Interviewer: The binder covers a largely hydrophobic stretch of beta strands and nearby loops on the target, a mannose-6-phosphate isomerase-like protein of the cupin superfamily from Actinomycetota.

The target sequence is MDGVIAAPEVFRVLFENDRVRVVEVHIEAGQRVAEHTHRRPSVVVVEQPARLRYHADVHFAGDVEPVAMAGDHSVGDSPGEAVAGLLWSDPVGPHVVENVDDHAFHAVRIELKDVPGETARRHEAEV

The starting minibinder, 76 residues long, is RRPAREETDRELAEIAEALAEFLTRLARRNGYTFEATRRVDDETAELIFTFSRGDRELEFILEFDGDEVSVRFRVR

Predicted structure:
Amino acid sequence: MDGVIAAPEVFRVLFENDRVRVVEVHIEAGQRVAEHTHRRPSVVVVEQPARLRYHADVHFAGDVEPVAMAGDHSVGDSPGEAVAGLLWSDPVGPHVVENVDDHAFHAVRIELKDVPGETARRHEAEV
Amino acid sequence: RRPAREETDRELAEIAEALAEFLTRLARRNGYTFEATRRVDDETAELIFTFSRGDRELEFILEFDGDEVSVRFRVR
Repeated sequence: MDGVIAAPEVFRVLFENDRVRVVEVHIEAGQRVAEHTHRRPSVVVVEQPARLRYHADVHFAGDVEPVAMAGDHSVGDSPGEAVAGLLWSDPVGPHVVENVDDHAFHAVRIELKDVPGETARRHEAEV
Repeated sequence: RRPAREETDRELAEIAEALAEFLTRLARRNGYTFEATRRVDDETAELIFTFSRGDRELEFILEFDGDEVSVRFRVR
């Protein structure tokens, strides 16, 4: 289920056209986000980083993609980066996210609707 | 031709406006100045977000080529 549908209190659409969907992400301290997916590749712009615990219990018995955002390198932040919080996200299967930090996580996902797969990802590697 | 270019530029401006407050806050929180630039020609259109601090510059670029969208990051 798309995140905007599964957890509308967390994911709010700011703008959408034929090319992109811009989704604001706001996860309160201690909030657990209902199981959801992100079906499109995205650029994640993190304004307020936080420790996020990723829970995946569909199709995988073990760890899936790390939940690390720009907030912590076990889960995020890297000192000395040009702009913290600019991350590439591949599409993500069903997962639950929990903010295990003591402050809110606040970000924007820029979902790309007609991405030529590997080409867009290649450009990101130059950072 | 020209109407298509103007429509494309207007589309890029809408995206930039939708992100403006958020990207401005991100830049300010990290001590950066922020600028958005649009370039549109016959074949491609680019929306460029530039973050600058001292001797650092990061560009975050959305490229639109026909129906395709791609992303590029550049650090100097």

How do they meet?

Designer: The binder lays its helix and strands across the target's Phe15, Val43, Val45 and Ile110, with polar contacts at the target's Arg19 and Glu47. All structures are predicted, and each effect comes from comparing modelled interfaces rather than from measurement. Every round mutates the baseline, the best binder so far.

Interviewer: What comes of the first round, N30W in the helix and V71L in the fourth strand?

Designer: The pair ranks lower. Trp30 rests against the target's Ala84, which asparagine only grazed, and Leu71 keeps valine's partners, the target's Val43 and Trp88. The binder's Gly66 loses its backbone hydrogen bond to the target's Arg19, but neither mutation can be singled out.

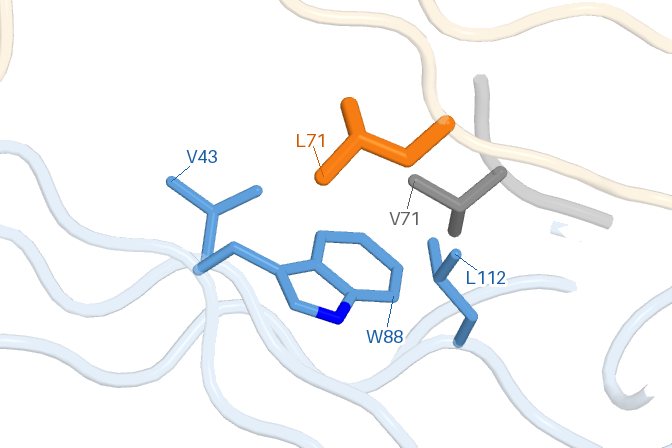
V71L beside the target's Val43, Trp88 and Leu112, with the old side chain gray, the new one orange and target residues blue. Each close-up shows one of several predicted models, with close polar atoms joined by dashes; a bond that most other predictions lack is treated as absent in the text.

Interviewer: And L26F in the helix, with G66W in a loop?

Designer: Together they are expected to enhance affinity, and both enter the baseline. Leu26 touched the target's Val83, whereas Phe26 spreads over its Val45, Val46, Gly85 and Leu86. A broad ring plausibly suits that nonpolar patch. Trp66 keeps the backbone bond to the target's Arg19 and the binder's Asp65 adds another, so the credit cannot be divided.

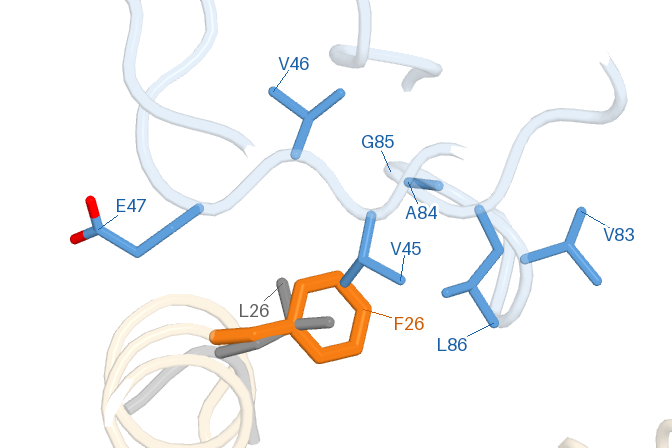
L26F with the target's Val45, Val46, Val83, Gly85 and Leu86.

Interviewer: What about F60V, in the third strand?

Designer: The ranking is about the same, so the baseline stays. Phenylalanine reached the target's Val43 and Ile110, while valine meets its Leu86. One hydrophobic contact may compensate for others.

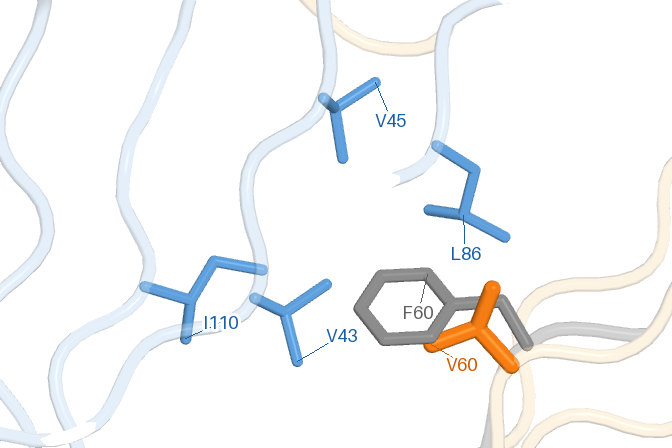
F60V with the target's Val43, Val45, Leu86 and Ile110.

Interviewer: How does V75Y fare, at the end of the fourth strand?

Designer: Predicted affinity hardly moves. Tyrosine keeps valine's contact with the target's Ala82 and hydrogen-bonds to its His123, but the binder's Phe26 loses the target's Leu86. Phe60 and Val75 both stay in the binder.

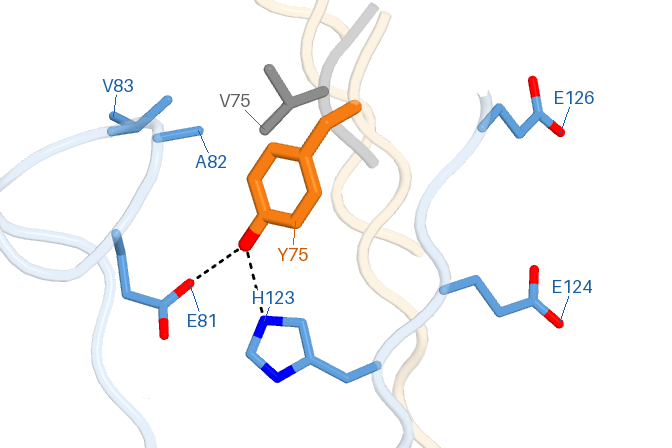
V75Y near the target's Ala82 and His123.

Interviewer: What does L23N do in the helix?

Designer: It is predicted to destabilize the complex. Leucine lay against the target's Val45, but asparagine finds no lasting partner. The pose shifts, and the binder's Phe26 and Leu58 both leave the target's Leu86. A polar amide probably makes a poor neighbour for that greasy surface.

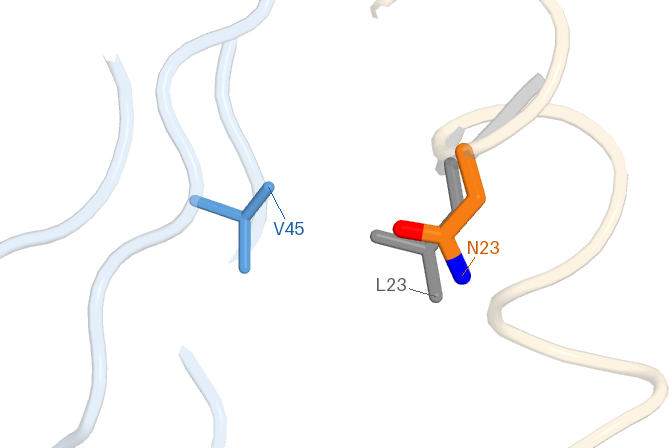
L23N opposite the target's Val45.

Interviewer: Suppose the helix takes E14Q, A18M and R29F together.

Designer: The modelled interface deteriorates sharply. Gln14 and Met18 still contact the target's Phe15, and methionine also reaches its Leu14. Arg29, however, touched the target's Glu47 and hydrogen-bonded to its backbone, while Phe29 lies against its Pro49. A ring cannot donate that bond, which may be the cost, though the other mutations could contribute.

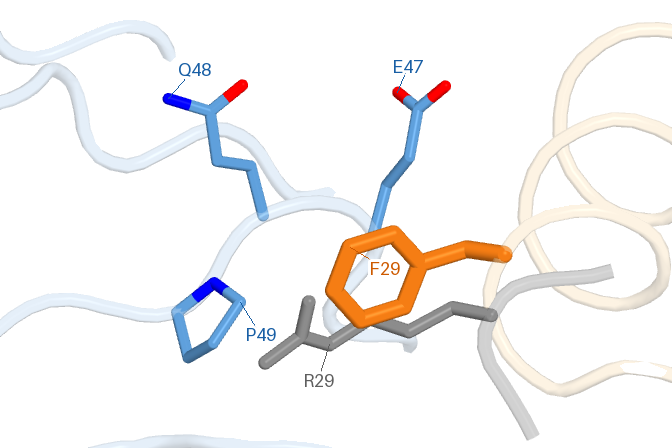
R29F with the target's Glu47, Gln48 and Pro49.

Interviewer: And F64E in the third strand, with V69D in the following loop?

Designer: This is expected to be a weaker binder. Both acids form salt bridges with the target's Arg19, but position 64 gives up the target's Val20 and position 69 its Leu112. Asp69 also sits near the like-charged Asp114 of the target, and the pose moves. The new charge pairs apparently don't repay these costs.

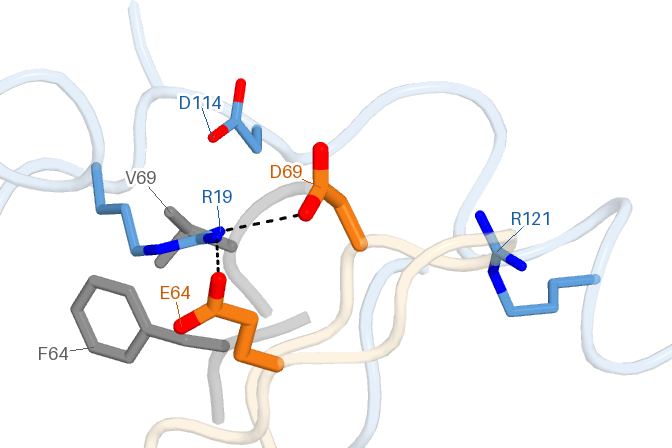
V69D and F64E near the target's Arg19 and Asp114, with the old binder laid onto the new pose.

Interviewer: What happens with E11D, early in the helix?

Designer: It ranks about level and isn't kept. The shorter acid preserves the salt bridge to the target's Arg19, and the hydrogen bond to its Asn17 now involves backbone. Other contacts come and go, but either acid seems to serve.

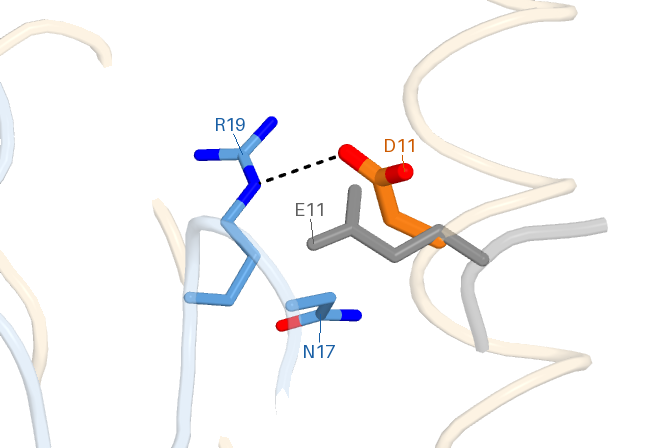
E11D with the target's Asn17 and Arg19.

Interviewer: How about W66A and V69D in the loop, plus F73A in the fourth strand?

Designer: The modelled interface improves, and all three are carried forward. Ala66 loses tryptophan's backbone bond to the target's Arg19. Asp69 only brushes the target's Arg19 and Asp114, where valine nestled against its Arg19 and Leu112. Ala73 meets that Leu112, leaving behind phenylalanine's partners, the target's Val43, Leu86 and His123.

The pose shifts, and the binder's Phe60 gains the target's Val45 and Leu86. Removing bulk may let the sheet settle differently, though no mutation is isolated. V69D also appeared in a lower-ranking design, so context matters.

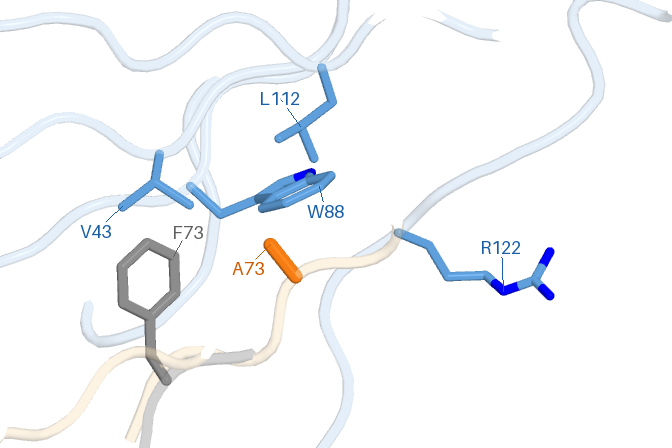
F73A with the target's Val43, Trp88 and Leu112, with the old binder laid onto the new pose.

Interviewer: What follows from I15L in the helix and E46R in the second strand?

Designer: Little change in affinity is expected, and neither is kept. Leucine covers the target's Phe15 and Val20 as isoleucine did, suggesting that either shape fits. Position 46 has no persistent target contact with either charge.

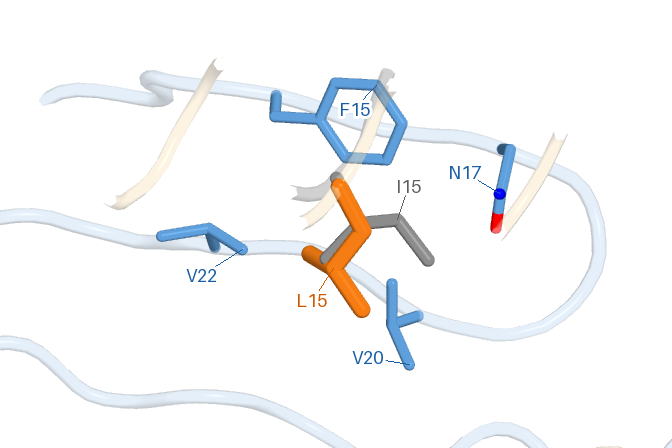
I15L with the target's Phe15, Asn17, Val20 and Val22.

Interviewer: And E14Q in the helix, with R74K in the fourth strand?

Designer: They leave the ranking essentially unchanged, so the baseline holds. Gln14 still leans on the target's Phe15, while Lys74 loses arginine's contact with the target's Glu124. That makes E14Q a less likely cause of the earlier steep drop.

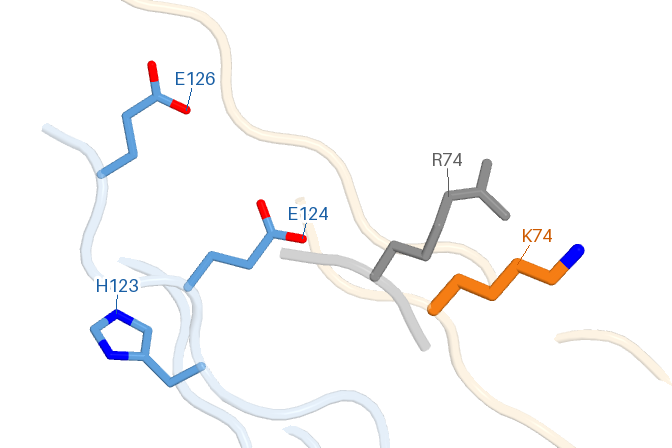
R74K near the target's His123, Glu124 and Glu126.

Interviewer: Does V75I make a difference?

Designer: The modelled interface is about as good as before, and valine stays. In this pose the binder's Val75 contacts the target's Val43 and Leu86. Isoleucine also reaches its Trp88, without evident benefit.

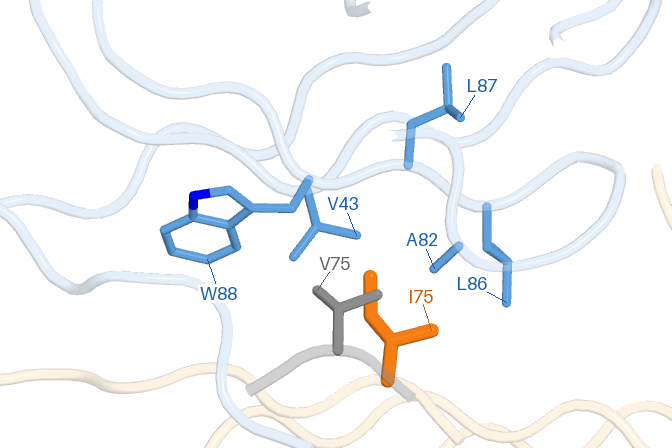
V75I with the target's Val43, Leu86 and Trp88.

Interviewer: What about E11P and R29Y, at opposite ends of the helix?

Designer: They are expected to reduce affinity greatly. No reliable pose emerges, so the new contacts are unknown. Glu11 had a salt bridge with the target's Arg19 and a hydrogen bond to its Asn17, and Arg29 had a salt bridge with its Glu47. Both charges disappear, and proline may also disturb the helix. Both designs with an aromatic residue at 29 fall steeply, though neither isolates it.

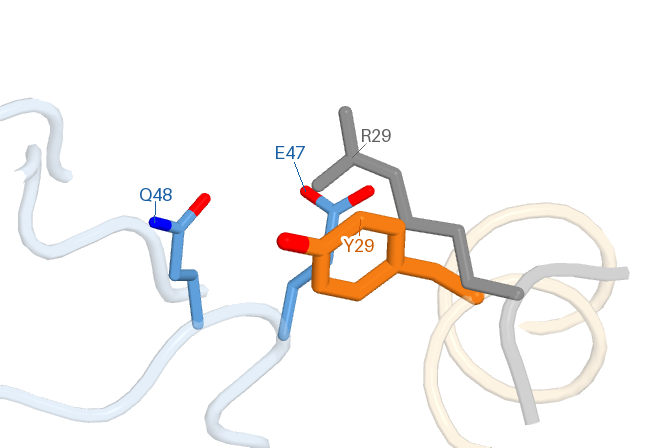
R29Y with the target's Glu47 and Gln48.

Interviewer: And R25L, one helical turn before position 29?

Designer: Predicted stability is much the same, and arginine remains. Leucine keeps contact with the target's Glu47 but gives up salt bridges to its Glu24 and Glu47. Those bridges seem dispensable, perhaps because water competes for the charges.

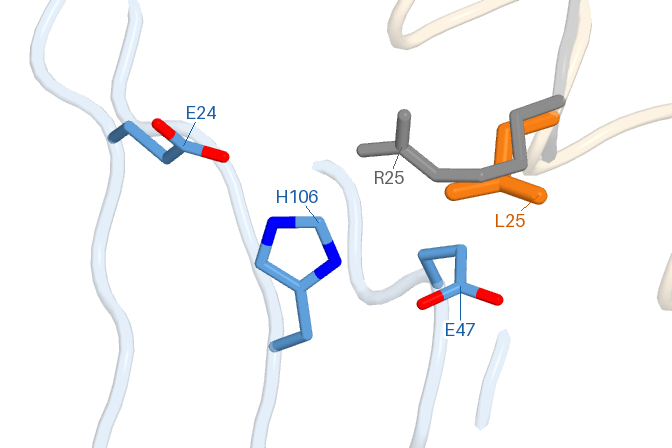
R25L with the target's Glu24, Glu47 and His106.

Interviewer: How do F64D, R72L and A73L fare in the sheet?

Designer: That design ranks far lower. Asp64 replaces the ring's contact with the target's Arg19 with a salt bridge. Leu72 touches the target's His123, giving up arginine's contact with its Arg121 and salt bridge to its Glu124. Leu73 loses alanine's contact with the target's Leu112 and only skims other residues. The binder's Phe60 also loses the target's Val45, so the sheet may sit less well, but the blame cannot be assigned.

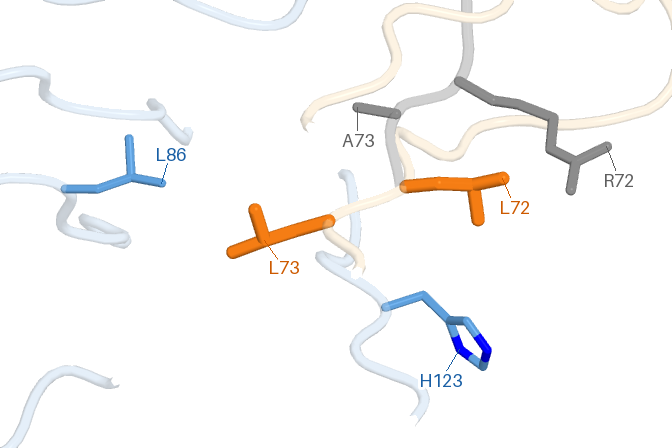
A73L and R72L near the target's Leu86 and His123, with the old binder laid onto the new pose.

Interviewer: What about I15M in the helix and F60M in the third strand?

Designer: A weaker binder is expected. Met15 retains the target's Phe15 and Val20. Met60 keeps its Val43, Val45 and Ile110 but loses its Leu86, and the binder's Ser70 drops a backbone bond to the target's Arg19. Flexible methionines may fit less snugly, although valine was tolerated at 60 in the earlier pose, so a ring isn't clearly required.

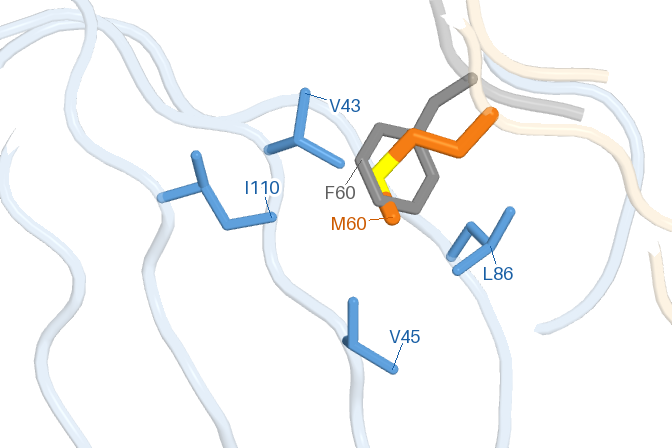
F60M with the target's Val43, Val45, Leu86 and Ile110.

Interviewer: And F22P, in the middle of the helix?

Designer: It is predicted to stabilize the complex and becomes the baseline. Phenylalanine touched the target's Val45, Glu47, His106, Ala107 and Val108, whereas proline keeps only Val108. The binder's Asn30 gains a hydrogen bond to the backbone of the target's Glu47, while other contacts are lost. Proline usually strains a helix, and the contacts don't really explain this result.

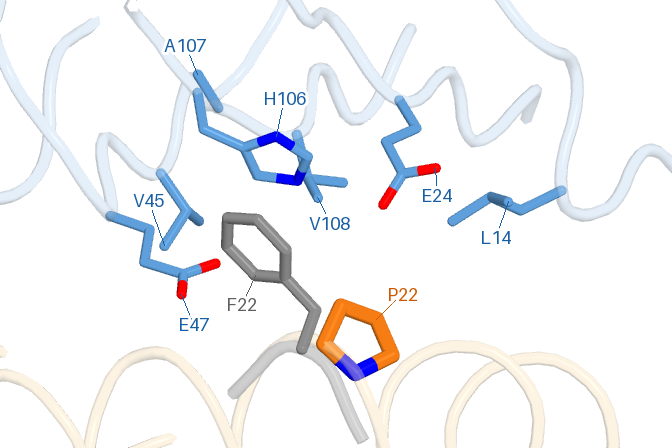
F22P with the target's Val45, Glu47, His106 and Val108.

Interviewer: Which design comes out best overall?

Designer: The one carrying F22P, L26F, G66A, V69D and F73A relative to the start. It ranks far higher than the starting binder, with a confidently predicted interface.

Its sequence is RRPAREETDRELAEIAEALAEPLTRFARRNGYTFEATRRVDDETAELIFTFSRGDRELEFILEFDADEDSVRARVR

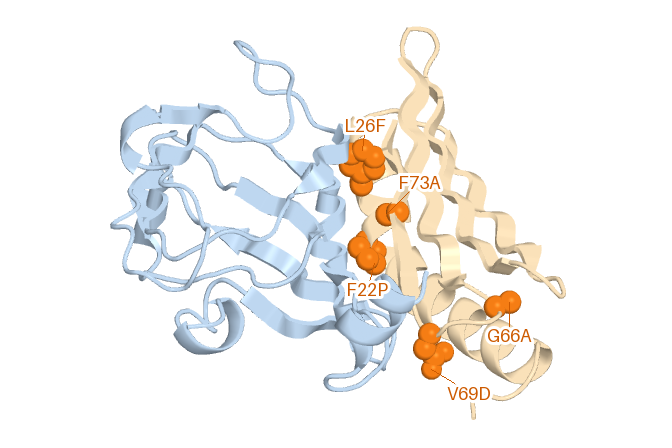
The whole final complex, with the target pale blue, the binder pale orange and side chains that differ from the start as orange spheres.

Interviewer: So what does this target want from a binder?

Designer: The predictions favor hydrophobic coverage of its strands. The binder's Ile15, or a leucine there, covers the target's Phe15 and Val20. Binder residues Leu19, Leu23, Phe26, Phe60 and Val75 share the target's Val43, Val45, Leu86 and Ile110, with Leu23 the best supported by a single mutation.

Around that core, they favor an acid at binder position 11 facing the target's Arg19, and arginine at 29 facing its Glu47. Alanines at 66 and 73 with aspartate at 69 are favored as a set. Proline is favored over phenylalanine at 22, though it is no general rule for helices.

They argue against a polar residue at 23 and, less certainly because other mutations came along, against aromatics at 29, acids at 64, proline at 11 and paired methionines at 15 and 60. An extra contact or salt bridge does not by itself improve predicted affinity.